The starting design was a nanobody directed at the ribonuclease E inhibitor RraB from an unclassified Nocardioides, or possibly one domain of that protein. All structures here were computed, so every effect on binding is a prediction rather than a measurement. Residues are numbered sequentially along each chain, not by an antibody scheme.

Target: MPIERPRPPQRPFDTGHAGDDEQLTQMSEQRHLVTPRRWTHFLFFPDEAVAHAVGAERGVEWQIDVLATPDSSGWTLQLTRDAVQVSALAVKQARADFTVLAQSRGGEYDGWRAWL

Starting nanobody: EVQLLESGGGLVQAGDSLRLSCAASGRTSSINAMGWFRQAPGKEREFVAAIKLSDGKTYYADSVKGRFTISRDNAKNTVYLQMNSLKPEDTAIYYCAAYPGYNEYAVFIPDNYDYWGQGTQVTVSS

The nanobody's CDR3 loop lay across the target's strands, meeting Phe42, Phe44, Glu108, Asp110 and Arg113, and reached a helix at Gly19 and Glu22. Framework residues Phe47 and Asp62, with Phe108 of CDR3, met the target's loop from Thr69 to Ser72. Each variant was built on the best design so far, called the working design, and compared with it.

Ile109Leu altered a CDR3 residue that rested against the target's Phe42. Predicted binding was unchanged, and the swap was not kept. Leucine also met Phe42, while the binder's Tyr102 gained a hydrogen bond to target Glu22 and its Tyr105 packed against target Glu108. The two similar aliphatic side chains appeared interchangeable here.

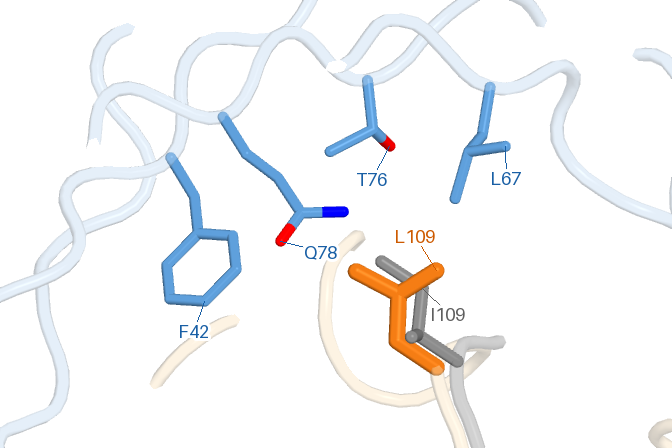
Ile109Leu is shown near target Phe42 and Leu67, with the old side chain gray, the new one orange and target residues blue. These views use one predicted model apiece and draw its polar contacts as dashes; the text follows the consensus of the predictions, so the two can differ.

Tyr102Leu + Phe108Val replaced two CDR3 rings, the first lying against the target's Gly19 and Glu22, the second against its Thr69, Pro70 and Asp71. Predicted affinity decreased sharply. The variant could not be placed on the target with confidence, so no new contacts could be assigned. Lost ring surface was a plausible cause, but the pair did not reveal which swap mattered.

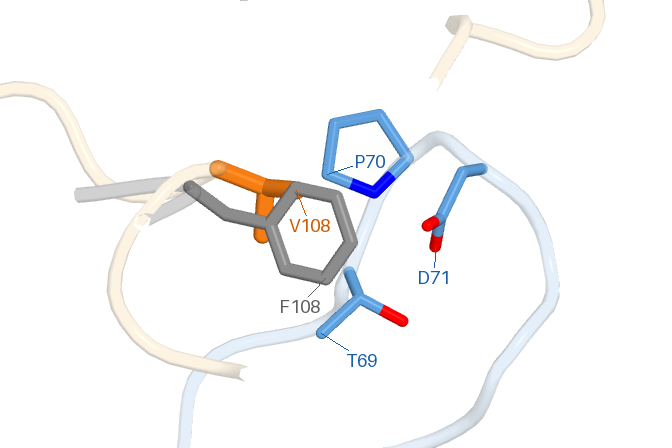
Phe108Val is shown beside target Thr69, Pro70 and Asp71.

Tyr105Leu changed a CDR3 residue that packed against target Phe44 and Asp110, hydrogen-bonded to Glu108 and bonded through its backbone to Asp110. The swap was predicted to diminish binding greatly. Leucine only grazed Asp110, and the binder's Pro100, Glu104 and Ala106 also lost contacts. Lacking both a flat ring and a polar group, it probably could not hold this stretch of CDR3 in place.

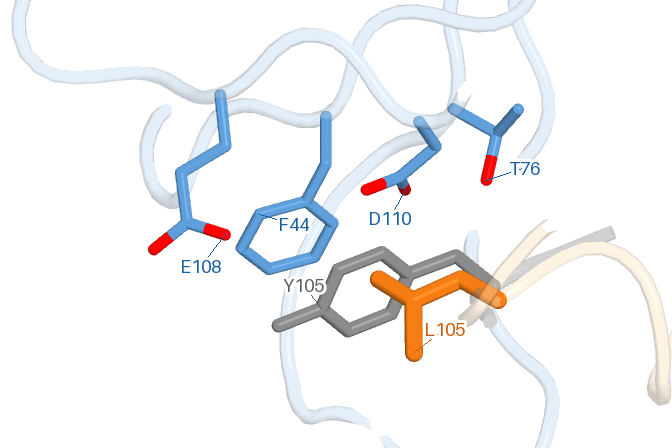
Tyr105Leu is shown with target Phe44, Glu108 and Asp110.

In Pro100Gln + Tyr102Ser, the original proline touched target Arg113 and the tyrosine touched the helix at Gly19 and Glu22. Predicted binding was reduced. Neither new residue kept a stable contact. Losing proline's backbone restraint may have loosened CDR3, although the small serine could also have contributed.

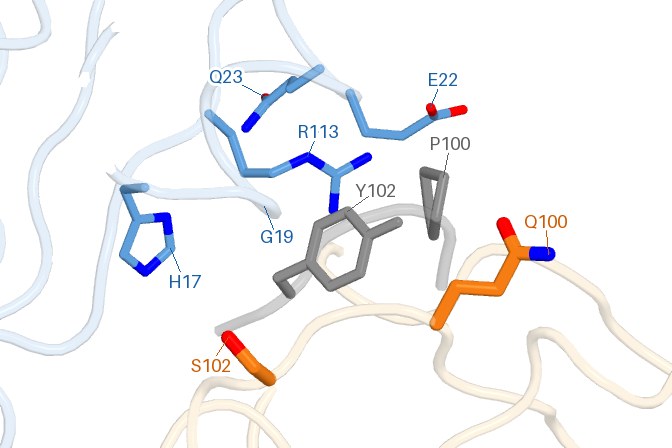
Pro100Gln and Tyr102Ser are shown with target Gly19, Glu22 and Arg113.

Asn103Gln lengthened a CDR3 side chain that lay against target Asp110 and hydrogen-bonded to its backbone. Predicted affinity increased, and this variant became the working design. Glutamine packed against the target's Asp110 and Gly111 and bonded to the backbone of Trp112, while binder Tyr105 gained packing against target Glu108. The extra methylene likely let the amide reach a better partner along the strand.

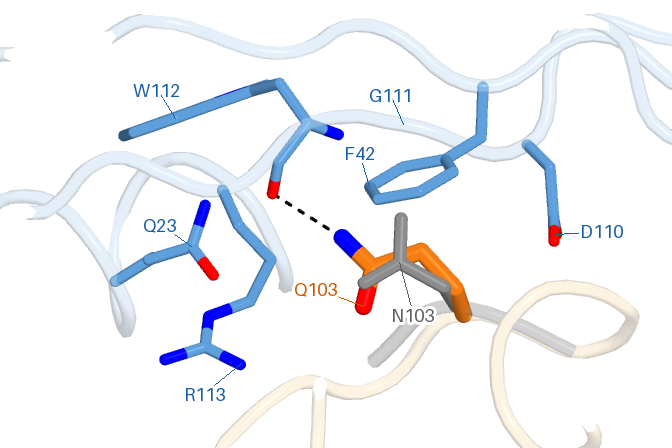
Asn103Gln is shown beside target Asp110, Gly111 and Trp112.

Tyr105His was tested next, where tyrosine packed against the target's Phe44, Glu108 and Asp110 and hydrogen-bonded to the latter two. Predicted binding held level, and tyrosine stayed. Histidine reproduced all of these contacts. Set beside the leucine result, this suggested that the site favored a flat ring able to donate a hydrogen bond.

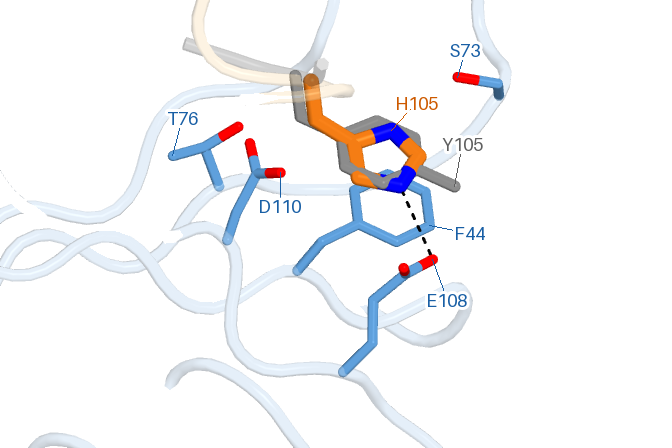
Tyr105His is shown with target Phe44, Glu108 and Asp110.

Pro100Leu + Asn112Arg involved a proline that now only brushed target Gln26 and Arg113, and an asparagine that met target Phe42 and bonded through its backbone to Arg113. The pair was predicted to diminish binding. Leucine found no lasting partner. Arginine retained Phe42 but bonded to the backbone of target Asp110 instead of Arg113, and binder Tyr105 lost its bond to target Glu108. Either swap could have shifted CDR3, though a second setback involving Pro100 was consistent with its shaping the loop.

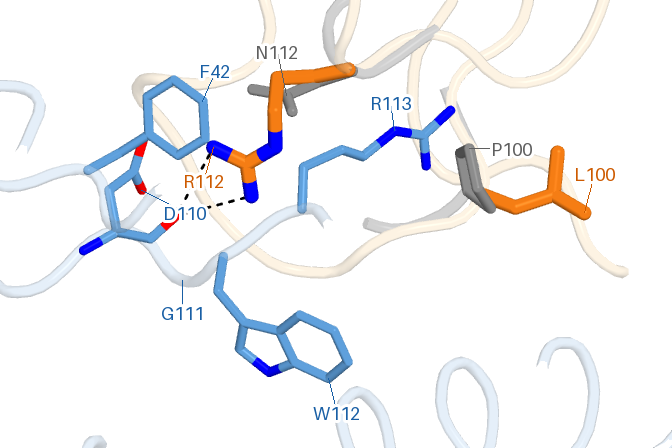
Pro100Leu and Asn112Arg are shown near target Phe42, Asp110 and Arg113, with the old binder laid onto the new pose.

Glu104Asn + Tyr105His changed a glutamate that bonded to target Asp110 through its backbone, and the tyrosine that met target Phe44, Glu108 and Asp110. Predicted affinity stayed about the same, and neither swap was adopted. Asparagine kept the backbone bond, and histidine kept the hydrogen bonds and most of the packing. Position 104 probably tolerated the change because its contact came from the main chain.

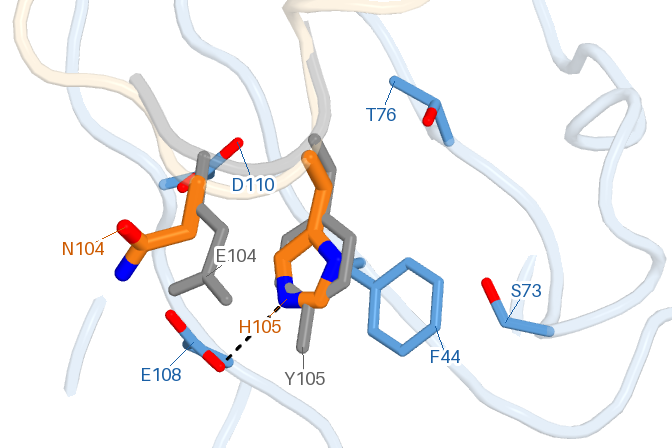
Glu104Asn and Tyr105His are shown near target Phe44, Glu108 and Asp110.

Tyr102Asn + Glu104Gln replaced a ring then resting on target Gly19 and the glutamate whose backbone bonded to target Asp110. Predicted binding was essentially unchanged, so the working design stood. Asparagine scarcely reached Gly19, while glutamine preserved the backbone bond. The ring's contact with the helix thus seemed to contribute little.

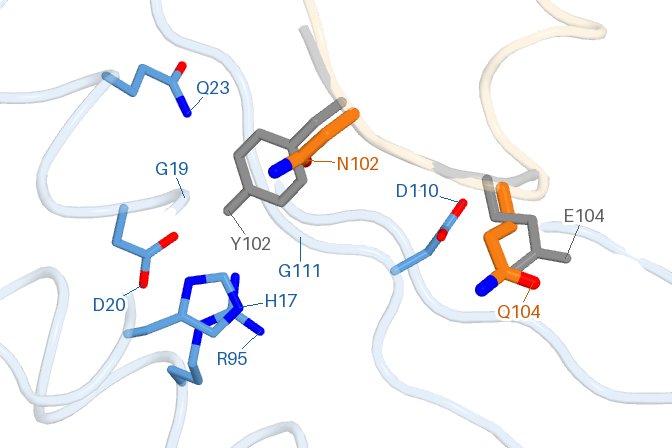
Tyr102Asn and Glu104Gln are shown with target Gly19, Gln23 and Asp110.

Asp114Gln replaced the CDR3 aspartate that formed a salt bridge with target Arg113. Predicted binding was strongly reduced. Glutamine made only glancing contact with the target's Gln26, Gln30 and Arg113. The likely cost was giving up a firm hold on the arginine with nothing in its place.

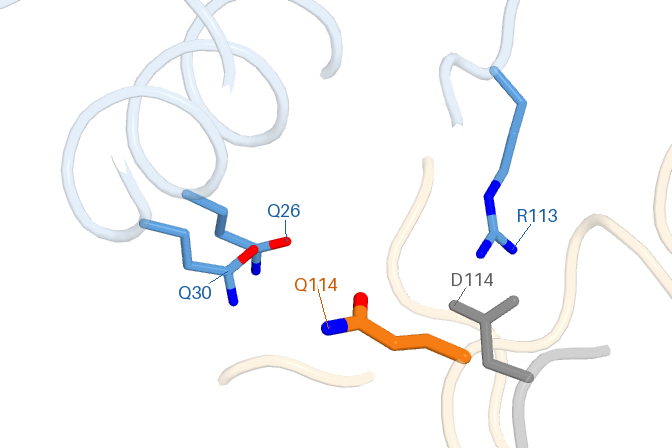
Asp114Gln is shown near target Gln26, Gln30 and Arg113.

Tyr59Met + Tyr105His combined a CDR2 position that had no persistent target contact with the CDR3 ring that met target Phe44, Glu108 and Asp110. The pair was predicted to boost binding, and both swaps entered the working design. Methionine packed against the target's Pro70 and Asp71, and histidine preserved the tyrosine's contacts. Binder Phe108 moved from target Asp71 toward Leu67 and Thr76, and binder Gln103 added a bond to the backbone of target Asp110. Since Tyr105His alone had been neutral, the gain probably came from methionine, whose flexible chain could settle against the target loop.

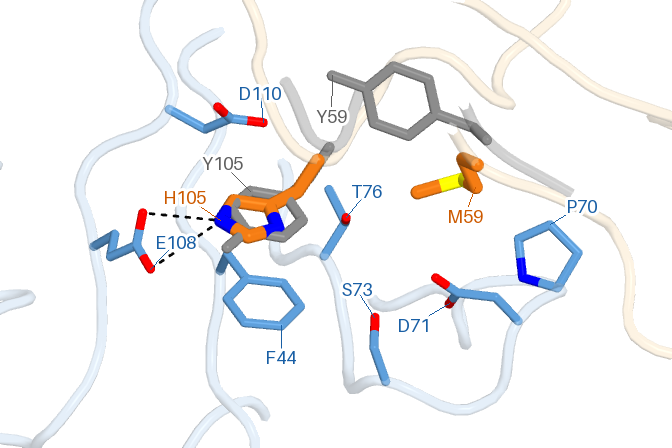
Tyr59Met and Tyr105His are shown with target Pro70, Asp71, Phe44 and Glu108.

Tyr102Leu was then tested alone, with the tyrosine lying against target Gly19 and Glu22. Predicted affinity did not appreciably change, and the swap was set aside. Leucine kept only the Gly19 contact. This pointed to Phe108Val as the likelier cause of the earlier paired loss, although the working design had since changed.

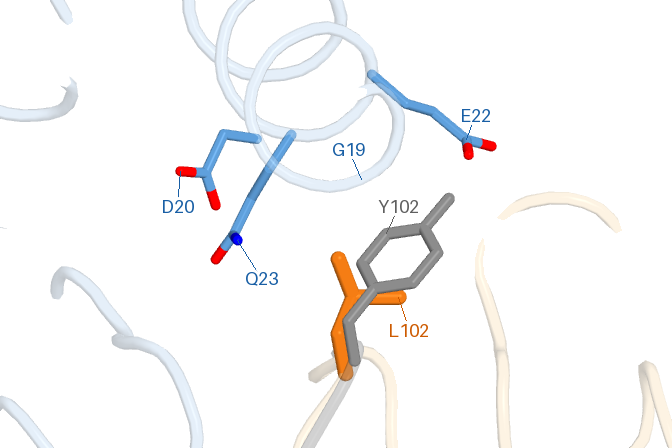
Tyr102Leu is shown beside target Gly19 and Glu22.

Phe108Met + Ile109Gly altered a ring that covered the target's Leu67, Thr69, Pro70 and Thr76, and an isoleucine that met its Phe42 and Leu67. Predicted affinity decreased. The new methionine touched target Thr69, Pro70 and Asp71, while glycine made no stable contact. Binder Met59 lost its hold on the target loop, and binder Gln103 lost its bond to target Asp110. Together the swaps probably left the hydrophobic strand surface poorly covered.

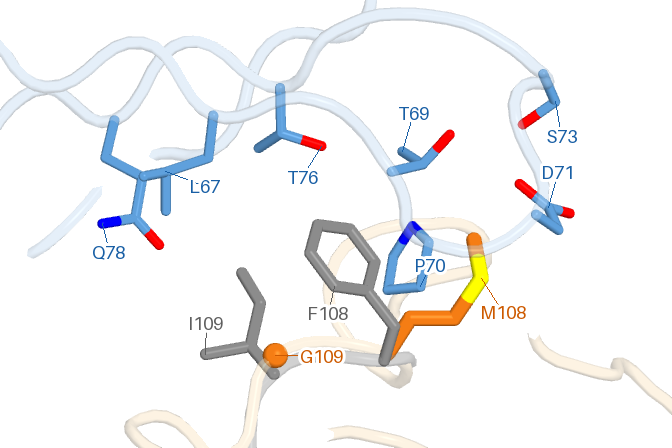
Phe108Met and Ile109Gly are shown near target Leu67, Thr69, Pro70 and Thr76.

Glu104Asn + Asp114Tyr replaced the glutamate backbone-bonded to target Asp110 and the aspartate paired with target Arg113. Predicted binding was improved, and both swaps were carried forward. Asparagine kept the backbone bond, and the new tyrosine packed against Arg113. Binder Tyr102 left target Gly19 and Glu22 to hydrogen-bond with Gln26, binder Asp111 met target Trp115, and binder Gln103 lost its bond to target Asp110. Glu104Asn had been neutral in an earlier pair, making Tyr114 the likelier contributor, though it was never tested alone. An aromatic face can engage arginine's flat, charged end, which may explain why tyrosine could stand in for the salt bridge when glutamine could not.

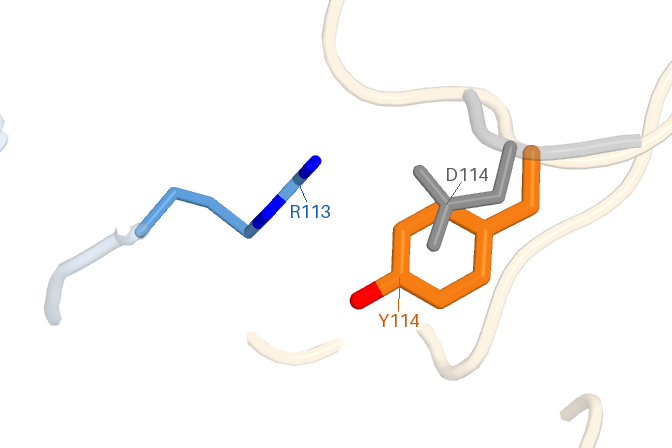
Asp114Tyr is shown beside target Arg113.

Tyr102Phe + Phe108Thr changed a tyrosine that now touched target Gln23 and bonded to Gln26, and the ring covering target Leu67, Thr69, Pro70 and Thr76. Predicted binding was greatly reduced. The new phenylalanine shifted to the target's His17, Ala18 and Gly19, and threonine reached only Pro70. Binder Met59 lost target Pro70, and binder Gln103 lost target Phe42 and Trp112. New hydrogen bonds from binder residues 103, 104 and 111 did not compensate. Given the earlier tolerance at position 102, shrinking Phe108 was the more probable cause, though losing the Gln26 bond may have added to it.

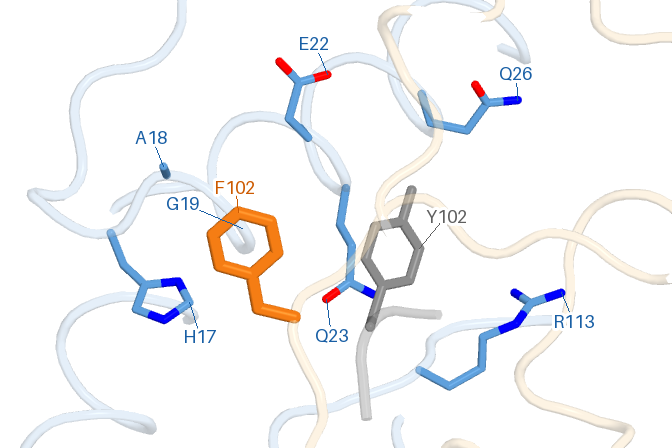
Tyr102Phe is shown near target His17, Ala18, Gly19 and Gln26.

The best design overall carried Tyr59Met + Asn103Gln + Glu104Asn + Tyr105His + Asp114Tyr. Its predicted binding was greatly improved over the start, and its interface was modeled with confidence.

Final nanobody: EVQLLESGGGLVQAGDSLRLSCAASGRTSSINAMGWFRQAPGKEREFVAAIKLSDGKTMYADSVKGRFTISRDNAKNTVYLQMNSLKPEDTAIYYCAAYPGYQNHAVFIPDNYYYWGQGTQVTVSS

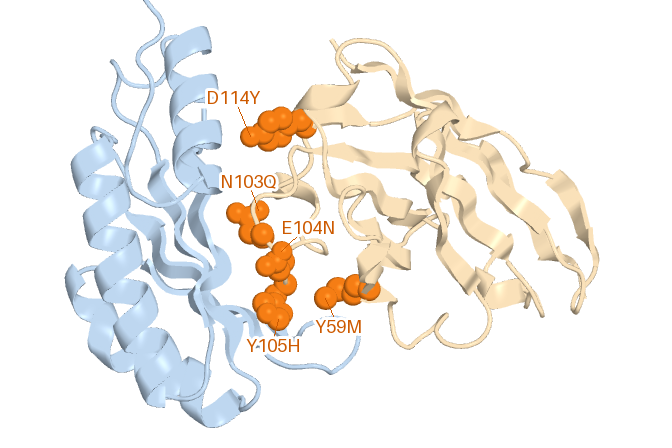
The whole final complex is shown with the target pale blue, the binder pale orange and the side chains that differ from the start as orange spheres.

Overall, the predictions favored a binder that gripped the target's strand from Glu108 to Arg113, covered its Phe42, Phe44 and Leu67, and enclosed its Pro70 loop. Along the strand, they favored glutamine at binder position 103 to reach the target backbone, a hydrogen-bonding ring such as tyrosine or histidine at 105, and tyrosine or aspartate at 114 to engage target Arg113. Over the hydrophobic surface and loop, they favored phenylalanine at 108, isoleucine or leucine at 109 and methionine at 59. Positions 102 and 104 accepted several side chains. The clearest swaps to avoid were leucine at 105 and glutamine at 114. Replacing Pro100, Phe108 or Asn112, or trimming 109 to glycine, also lowered predicted affinity, although each was tested only in paired swaps.